# Mutating a minibinder against a DUF4303 protein

The target was a DUF4303 domain-containing protein from Actinomycetes.

Target sequence: MSFDELADRLVVAGRAAFREARERNRGETFYSFALFSDVFAAYILPTCGTEEGLLRVAESYLAEFGGTVEEQAATLRWSPADSPYHMLGEEHFEGVLELLNRRGDPWQRLDDPDRDAFDAEVGGRFEACFRALARLDEEGLFGRGAERERVVVNILQGDQSEESILDNARRLNPPEALVRLERDMGEWAPG

Starting binder: MKKMYFKIKKIEEKFPDELQEQFDEIVDEFEDKEEEIKENPKLFNYFLDKLYYLYYQYKAKKK

The two are predicted to dock like this:
């Protein structure tokens, strides 16, 4: 089974979910759109972040743990699990999840002696995510010009290194969109 | 640890009631490993993955 069908379903699902997020949260300033997954792409779900949503969750952390709202927001900005819009529009991904289930559950195949086939399946799933986000970007879903430069498009995981976050983002975004993410992840590129 | 529990509570609010027993089992495992997680906070991400994988399984079976 090729990965073209998965990429096509991800485009349809992502378009619907991210459009819904924008429509339901009109007037908010989006800074992040991502596909969220586990390490093997057993699931793929939508997530997004806005400056207003970030501030709202930072206020709840401030109320509970103190400090300043700026300190709390800084630790939360690139954490999809903390976004009030994490999984917003996930019902549009039912067809994606159905296809992933039919292709097999990578967690049930950890002992598969054909490691090349396992790696190819996982890699192909993530490449479908990259392809789908690139197609949505070409459609202008994430904005154009200056608007596009304010948004980071990414593939994010619960267990993900800062290096992996940056590597994925660099494939999906113009460098101008990455200035803050690069700084926050401790990387700096003079330039 | 307090921020990790706060995050788990926020995730719980998003989960369907049908998953509550399985959610609680994962939280119990997390609680059993608190000292290990304090020494290696990245282990918390393993439990986040388990919670989201539980949600995926629910969605797949529901269809």
């Amino acid at each position: 089974m090729s990965f073209d069908e998965l990429a096509d379903r991800l485009v349809v699902a992502g378009r619907a979910a991210f459009r819904e997020a924008r429509e339901r949260n009109r007037g908010e300033t989006f800074y992040s759109f991502a596909l969220f997954s586990d390490v093997f792409a057993a699931y793929i779900l939508p997530t997004c972040g806005t400056e207003e949503g970030l501030l709202r969750v930072a206020e709840s952390y401030l109320a509970e743990f103190g400090g300043t709202v700026e300190e709390q927001a800084a630790t939360l900005r690139w954490s999809p699990a903390d976004s009030p819009y994490h999984m917003l529009g996930e019902e549009h991904f039912e067809g994606v999840l159905e296809l992933l289930n039919r292709r097999g559950d990578p967690w049930q195949r950890l002992d598969d002696p054909d490691r090349d086939a396992f790696d190819a399946e996982v890699g192909g799933r993530f490449e479908a995510c990259f392809r789908a986000l690139a197609r949505l970007d070409e459609e202008g879903l994430f904005g154009r010009g200056a608007e596009r430069e304010r948004v980071v498009v990414n593939i994010l995981q619960g267990d993900q290194s800062e290096e992996s976050i940056l590597d994925n983002a660099r494939r999906l975004n113009p460098p101008e969109a990455l200035v803050r993410l690069e700084r926050d992840m401790g990387e700096w590129a003079p330039g | 640890m307090k921020k990790m529990y706060f995050k788990i509570k926020k995730i719980e609010e998003k989960f369907p009631d049908e998953l509550q027993e399985q959610f609680d089992e994962i939280v119990d495992e997390f609680e059993d490993k608190e000292e290990e997680i304090k020494e290696n906070p990245k282990l918390f991400n393993y439990f986040l993955d388990k919670l989201y994988y539980l949600y995926y399984q629910y969605k797949a079976k529901k269809k």

All the structures and binding effects I will describe were predicted by a model, and none was measured at the bench.

## Helices 1 and 3 of the binder

The first mutant, D49N+Y56H, left predicted affinity about where it was. Both positions lay on binder helix 3, where D49 had only grazed target Y43, G158 and D159, and Y56 had rested against target Y43 and L97. The mutant could not be placed with confidence, so I cannot say what the new side chains did. The starting design remained the reference, meaning the best design so far, on which the next mutant was built.

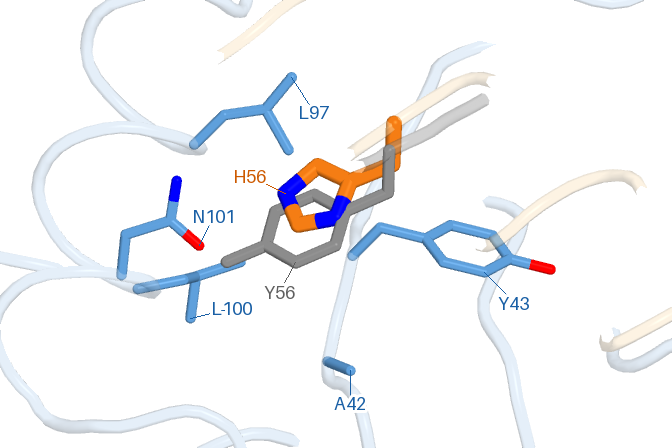
Y56H near target Y43 and L97, with the old side chain in gray, the new one in orange and target residues in blue. Only one of the repeated predictions is pictured each time, with dashes for its possible hydrogen bonds; some don't hold up in repeat predictions, and the text doesn't count them.

With F6Y+A60Y, predicted affinity increased. On helix 1, binder Y6 kept the phenylalanine's packing against target Y61, E64 and F65 and added a hydrogen bond to S60. On helix 3, where alanine had made no lasting contact, binder Y60 lay against target E90, E94 and L97 and hydrogen-bonded to E90. Binder K61 also gained packing on target N101 and a salt bridge to D105. Either tyrosine could have helped by combining a broad ring with a hydroxyl, and both entered the new reference.

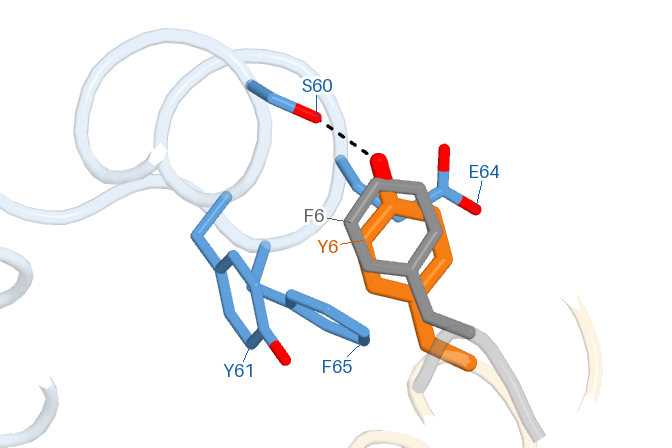
F6Y beside target S60, Y61, E64 and F65.

K42L+Y55I was computed to be unfavorable and was dropped. Binder position 42 hardly reached the target with either side chain. Binder Y55, however, had packed against target M87 and E90 and hydrogen-bonded to E90, whereas the shorter isoleucine held no steady contact. Binder Y52 and Y53 lost some packing too. I suspect the missing tyrosine, although the mutations were not tested separately.

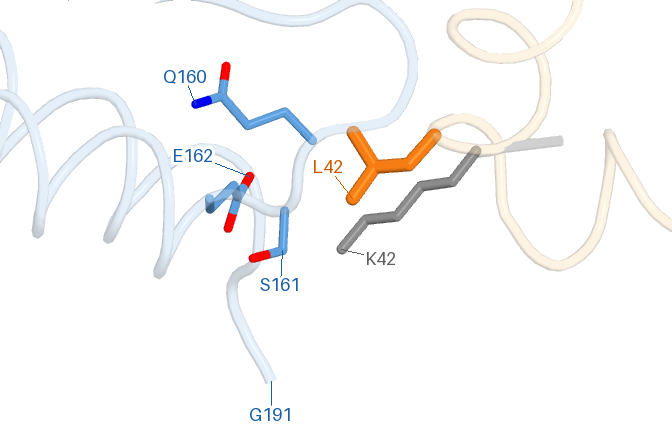
K42L near target Q160, S161 and E162.

## Around target Y43 and D82

Y52T+Y56S was superior by the score and became the reference. Binder Y52 had touched target F36, Y43, H86 and M87, and threonine kept only Y43. Serine at 56 merely brushed target Y43 and L97, where the tyrosine had packed. Meanwhile, binder Q57 gained a hydrogen bond to target N101, and binder K61 lost its salt bridge. These contacts do not readily explain the gain. Perhaps removing two bulky rings let the helix settle differently.

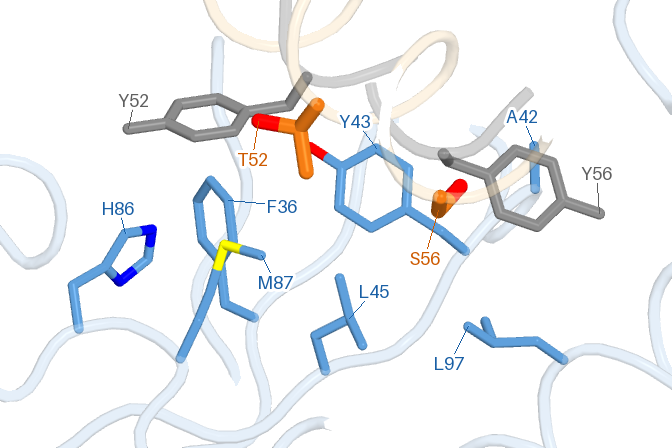
Y52T+Y56S among target F36, Y43, H86, M87 and L97.

Predicted affinity decreased with K42D+Y53I. Binder K42 had formed a salt bridge with target E162 in this reference, while aspartate put a negative charge near target D159, which would be expected to repel it. Binder I53 packed against target Y43 and W107 but could not replace the tyrosine's hydrogen bond to D105. The bond from binder Q57 to target N101 disappeared as well, and neither mutation was kept.

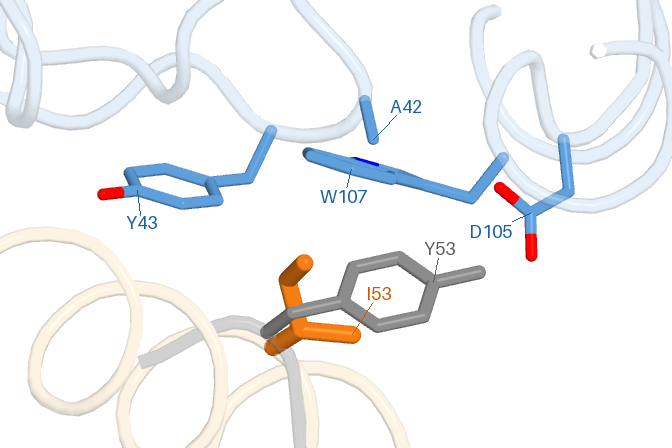
Y53I beside target A42, Y43, D105 and W107.

K7Q+Y53S was computed to be strongly unfavorable. Binder K7 had leaned on target Y61 and formed a salt bridge with D82, while binder Y53 had covered target A42 and Y43 and bonded to D105. No reliable pose emerged, but removing a charge from helix 1 and a ring from helix 3 plausibly loosened two separate anchors.

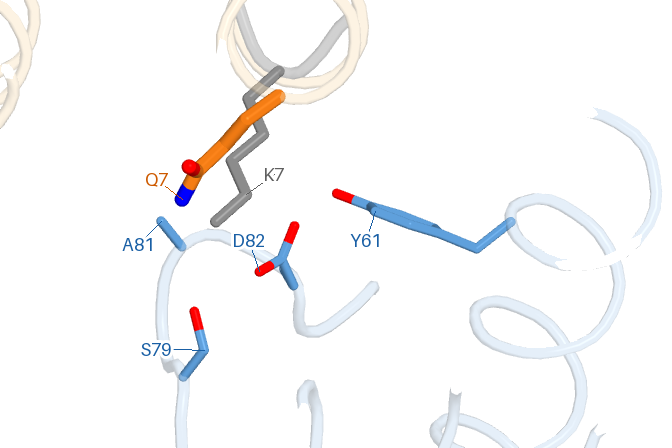
K7Q near target Y61, S79, A81 and D82.

K7R+D49N+Y55L+S56D was far inferior by the score. Its placement was uncertain, so we can reason only from the old contacts. Arginine preserved the charge facing target D82, but leucine lacked the hydroxyl that binder Y55 had offered target E90. Asparagine altered a hydrogen-bonding partner of target Y43, and aspartate introduced a charge at a position near the hydrophobic target L97. Any of the four could have contributed, and the reference stood.

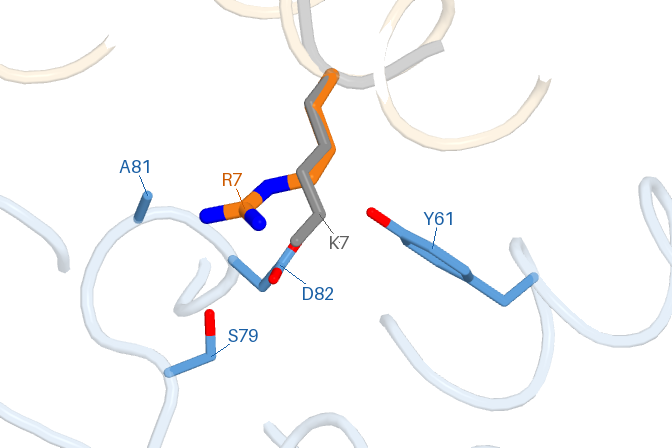
K7R laid onto the earlier design's pose, near target Y61 and D82.

## Along binder helix 3

T52Y+Y60S lowered predicted affinity. The restored binder Y52 again reached target F36, H86 and M87 in addition to Y43. Serine at 60 retained only target L97, giving up the hydrogen bond to E90 and the packing on E90, E91 and E94. More contact at 52 did not rescue the pair, which suggested that the ring at 60 mattered. Binder T52 and Y60 stayed.

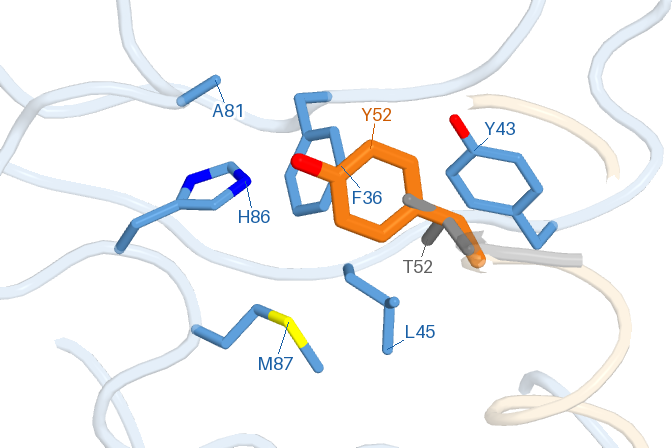
T52Y among target F36, Y43, H86 and M87.

For N45T+Q57H, predicted affinity decreased sharply. Binder N45 had hydrogen-bonded to the backbone of target G158, whereas threonine sat against G158 and D159 without that bond. Binder Q57 had bonded to target N101, which histidine only skimmed. Binder Y6 also lost its bond to target S60. The two amides, both retained, probably had a reach and geometry that their polar replacements could not match.

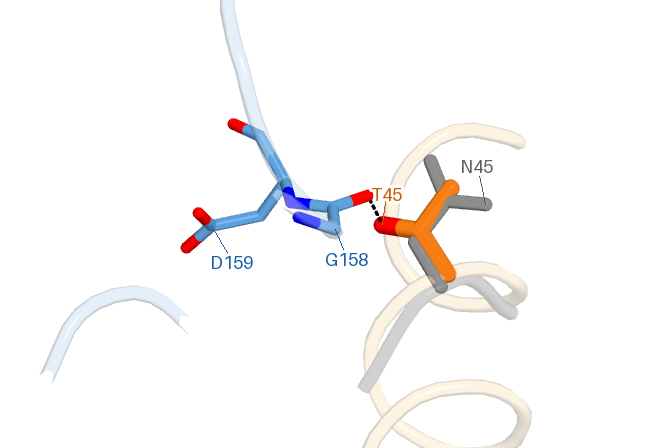
N45T beside target G158 and D159.

I37V+L51I+S56W+Y60L was inferior by the score and was set aside. Binder positions 37, on helix 2, and 51 made no persistent target contact before or after. Tryptophan at 56 spread across target L45, E90, E94 and L97, but leucine at 60 held only L97, and the hydrogen bonds to target E90 and N101 were lost. The added bulk may have been a poor exchange for those polar contacts.

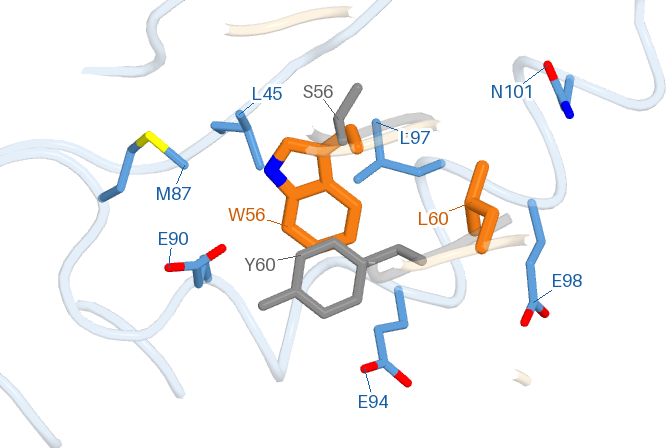
S56W+Y60L near target L45, E90, E94 and L97.

## The target's 157–160 loop and the surface toward E90

Q22E+D49H+S56M+K61S produced a large increase in predicted affinity, and all four mutations passed into the reference. Binder D49 had packed against target D38 and hydrogen-bonded to Y43. Histidine kept both interactions, added packing on F36 and Y43, and bonded to the backbone of Q157. It also removed a negative charge beside an acidic target residue.

Binder M56 reached target L45, a natural partner for a flexible, nonpolar chain. Position 22 stayed clear of the interface, and 61 remained marginal. Elsewhere, binder K42 gained packing on target D159 and a bond to the Q160 backbone, while binder Y60 lost its packing on target L97. Histidine is my leading explanation, but no mutant isolated it.

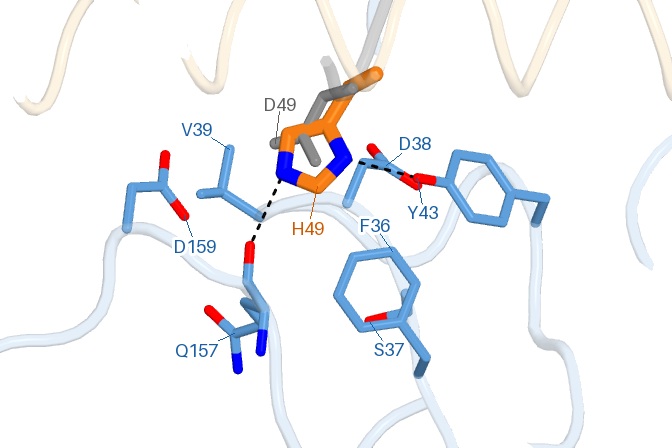
D49H among target F36, D38, Y43 and Q157.

N45H+Y60L was computed to be unfavorable. Histidine at 45 reproduced the asparagine's contacts with target G158 and D159, but leucine at 60 traded the tyrosine's contacts with the target glutamates for L97. Binder H49 lost its bond to target Q157, and binder K42 and Y46 lost packing. Gains elsewhere, including a salt bridge from binder K59 to target E90, apparently did not compensate, so the reference held.

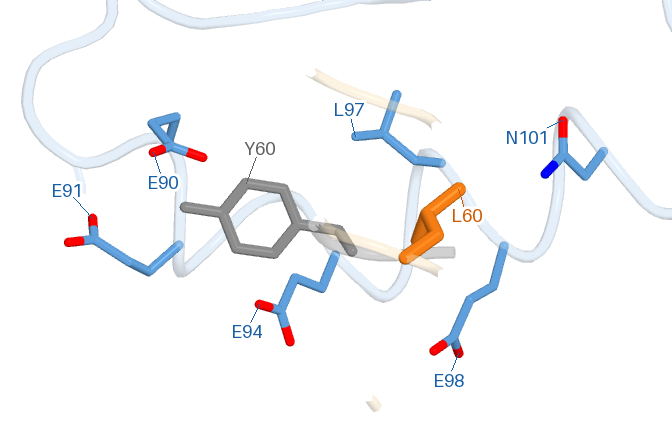
Y60L beside target E90, E91, E94 and L97.

Predicted affinity fell steeply with K2T+N45R+H49Y+T52L. In the reference, binder K2 had rested on target F65, binder N45 and H49 had bonded to the loop backbone, and binder T52 had touched target Y43. Three larger side chains on one face of helix 3 may have crowded the site, but without a trustworthy pose that is only a guess.

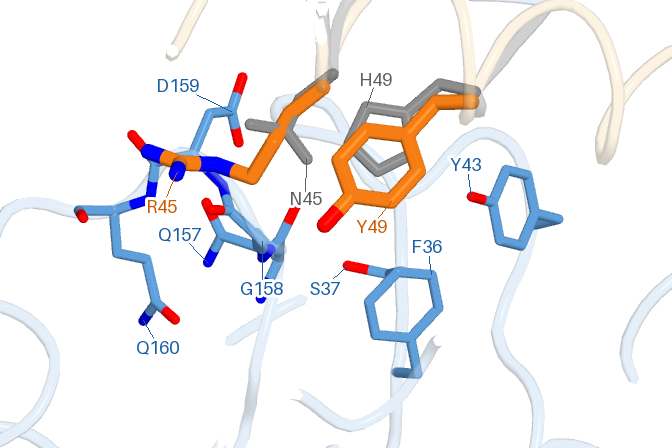
N45R+H49Y laid onto the earlier design's pose, near target F36, Y43, Q157 and G158.

M56Y+S61G was also far inferior by the score. Binder Y56 kept the methionine's contact with target L45, added F93 and L97, and hydrogen-bonded to the F93 backbone. Glycine at 61, like serine, scarcely met the target. These local contacts do not account for the decline. Farther away, binder K2 lost its packing on target F65, and binder K42 and N45 lost theirs on target D159, so the binder may have shifted.

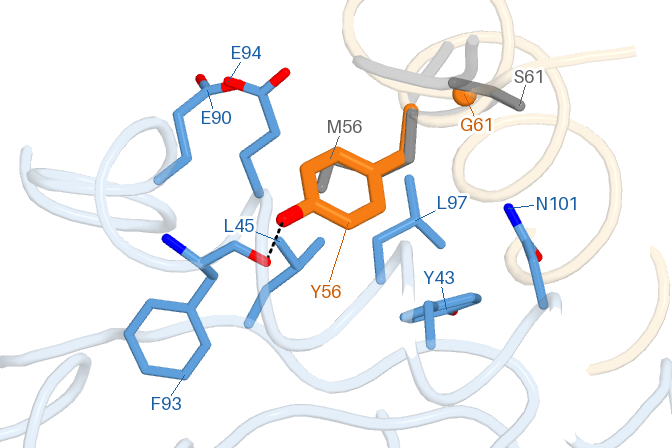
M56Y+S61G near target L45, F93, L97 and N101.

K42Q+Y60S greatly decreased predicted affinity. Glutamine at 42 only brushed target D159 and lacked the lysine's bond to the Q160 backbone. Serine at 60 again touched target L97 in place of the glutamates. Binder H49 lost its packing on target F36, although binder K59 gained a salt bridge to target E90. My reading is that helix 3 lost support at both ends.

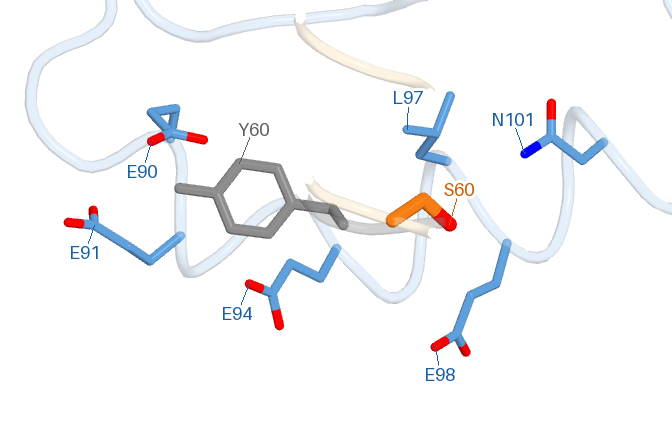
Y60S beside target E90, E91, E94 and L97.

H49D+M56W was computed to be highly unfavorable. Aspartate at 49 fell back to its old contacts with target D38 and Y43, giving up F36 and Q157. Tryptophan at 56 lay on target Y43 and L97 instead of L45. Binder Y53 and Y60 gained some packing, but binder K42 lost its hold on the loop and binder Y46 left target W107. This fitted a role for H49, though the tryptophan could have shared the blame.

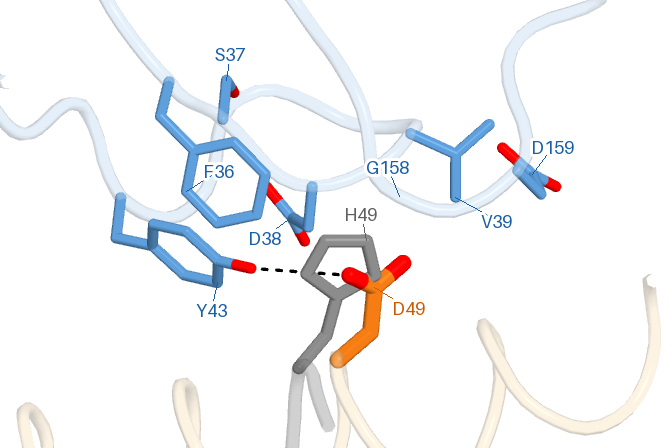
H49D among target F36, D38, Y43 and D159.

## The patches around target Y61, D105 and E90

K3Y+Y6W+Y53R+Y55V brought a large decrease in predicted affinity. Binder K3 and Y6 had both packed against target Y61 and F65, with K3 also bonding to target Q72. Binder Y53 and Y55 had bonded to target D105 and E90, respectively. The model found no dependable arrangement for the mutant, possibly because contacts on both helices were disturbed together.

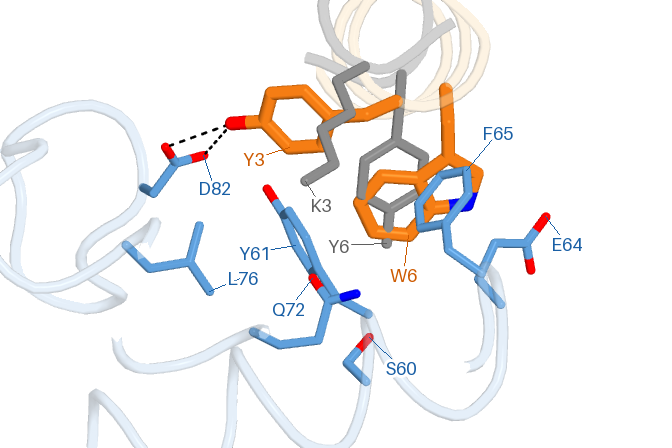
K3Y+Y6W near target Y61, E64, F65 and Q72.

## The whole interface

The best design carried F6Y+Q22E+D49H+Y52T+Y56M+A60Y+K61S. It was far superior to the start by the score, and its interface was predicted with confidence.

Final binder: MKKMYYKIKKIEEKFPDELQEEFDEIVDEFEDKEEEIKENPKLFNYFLHKLTYLYMQYKYSKK

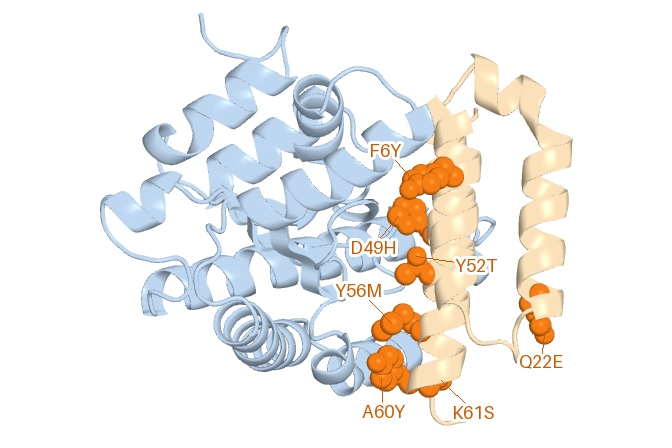
The final complex, with the target in pale blue, the binder in pale orange and side chains that differ from the start as orange spheres.

So what did this target want? The predictions favored a binder whose helix 1 packed K2, K3 and Y6 against the target's Y61–F65 patch, with a positive K7 opposite target D82. On helix 3, they favored K42, N45 and H49 as hydrogen-bonding partners for the backbone of the target's 157–160 loop, with the histidine also lying against target F36 and Y43. The middle of that helix did best with a small T52 on target Y43 and a flexible, nonpolar M56 on target L45. Binder Y53, Y55 and Y60 combined ring packing with hydrogen bonds to target D105 or E90, while binder Y46 met target W107 and the amide of Q57 met target N101.

The predictions disfavored mutants that removed the tyrosine at binder position 53, 55 or 60, put aspartate at 42 or 49 near the target's acidic loops, or returned a large ring to 56. Because mutations always came in groups, each of these preferences is an inference. At 52 and 56 especially, a side chain that touched more of the target did not guarantee higher predicted affinity.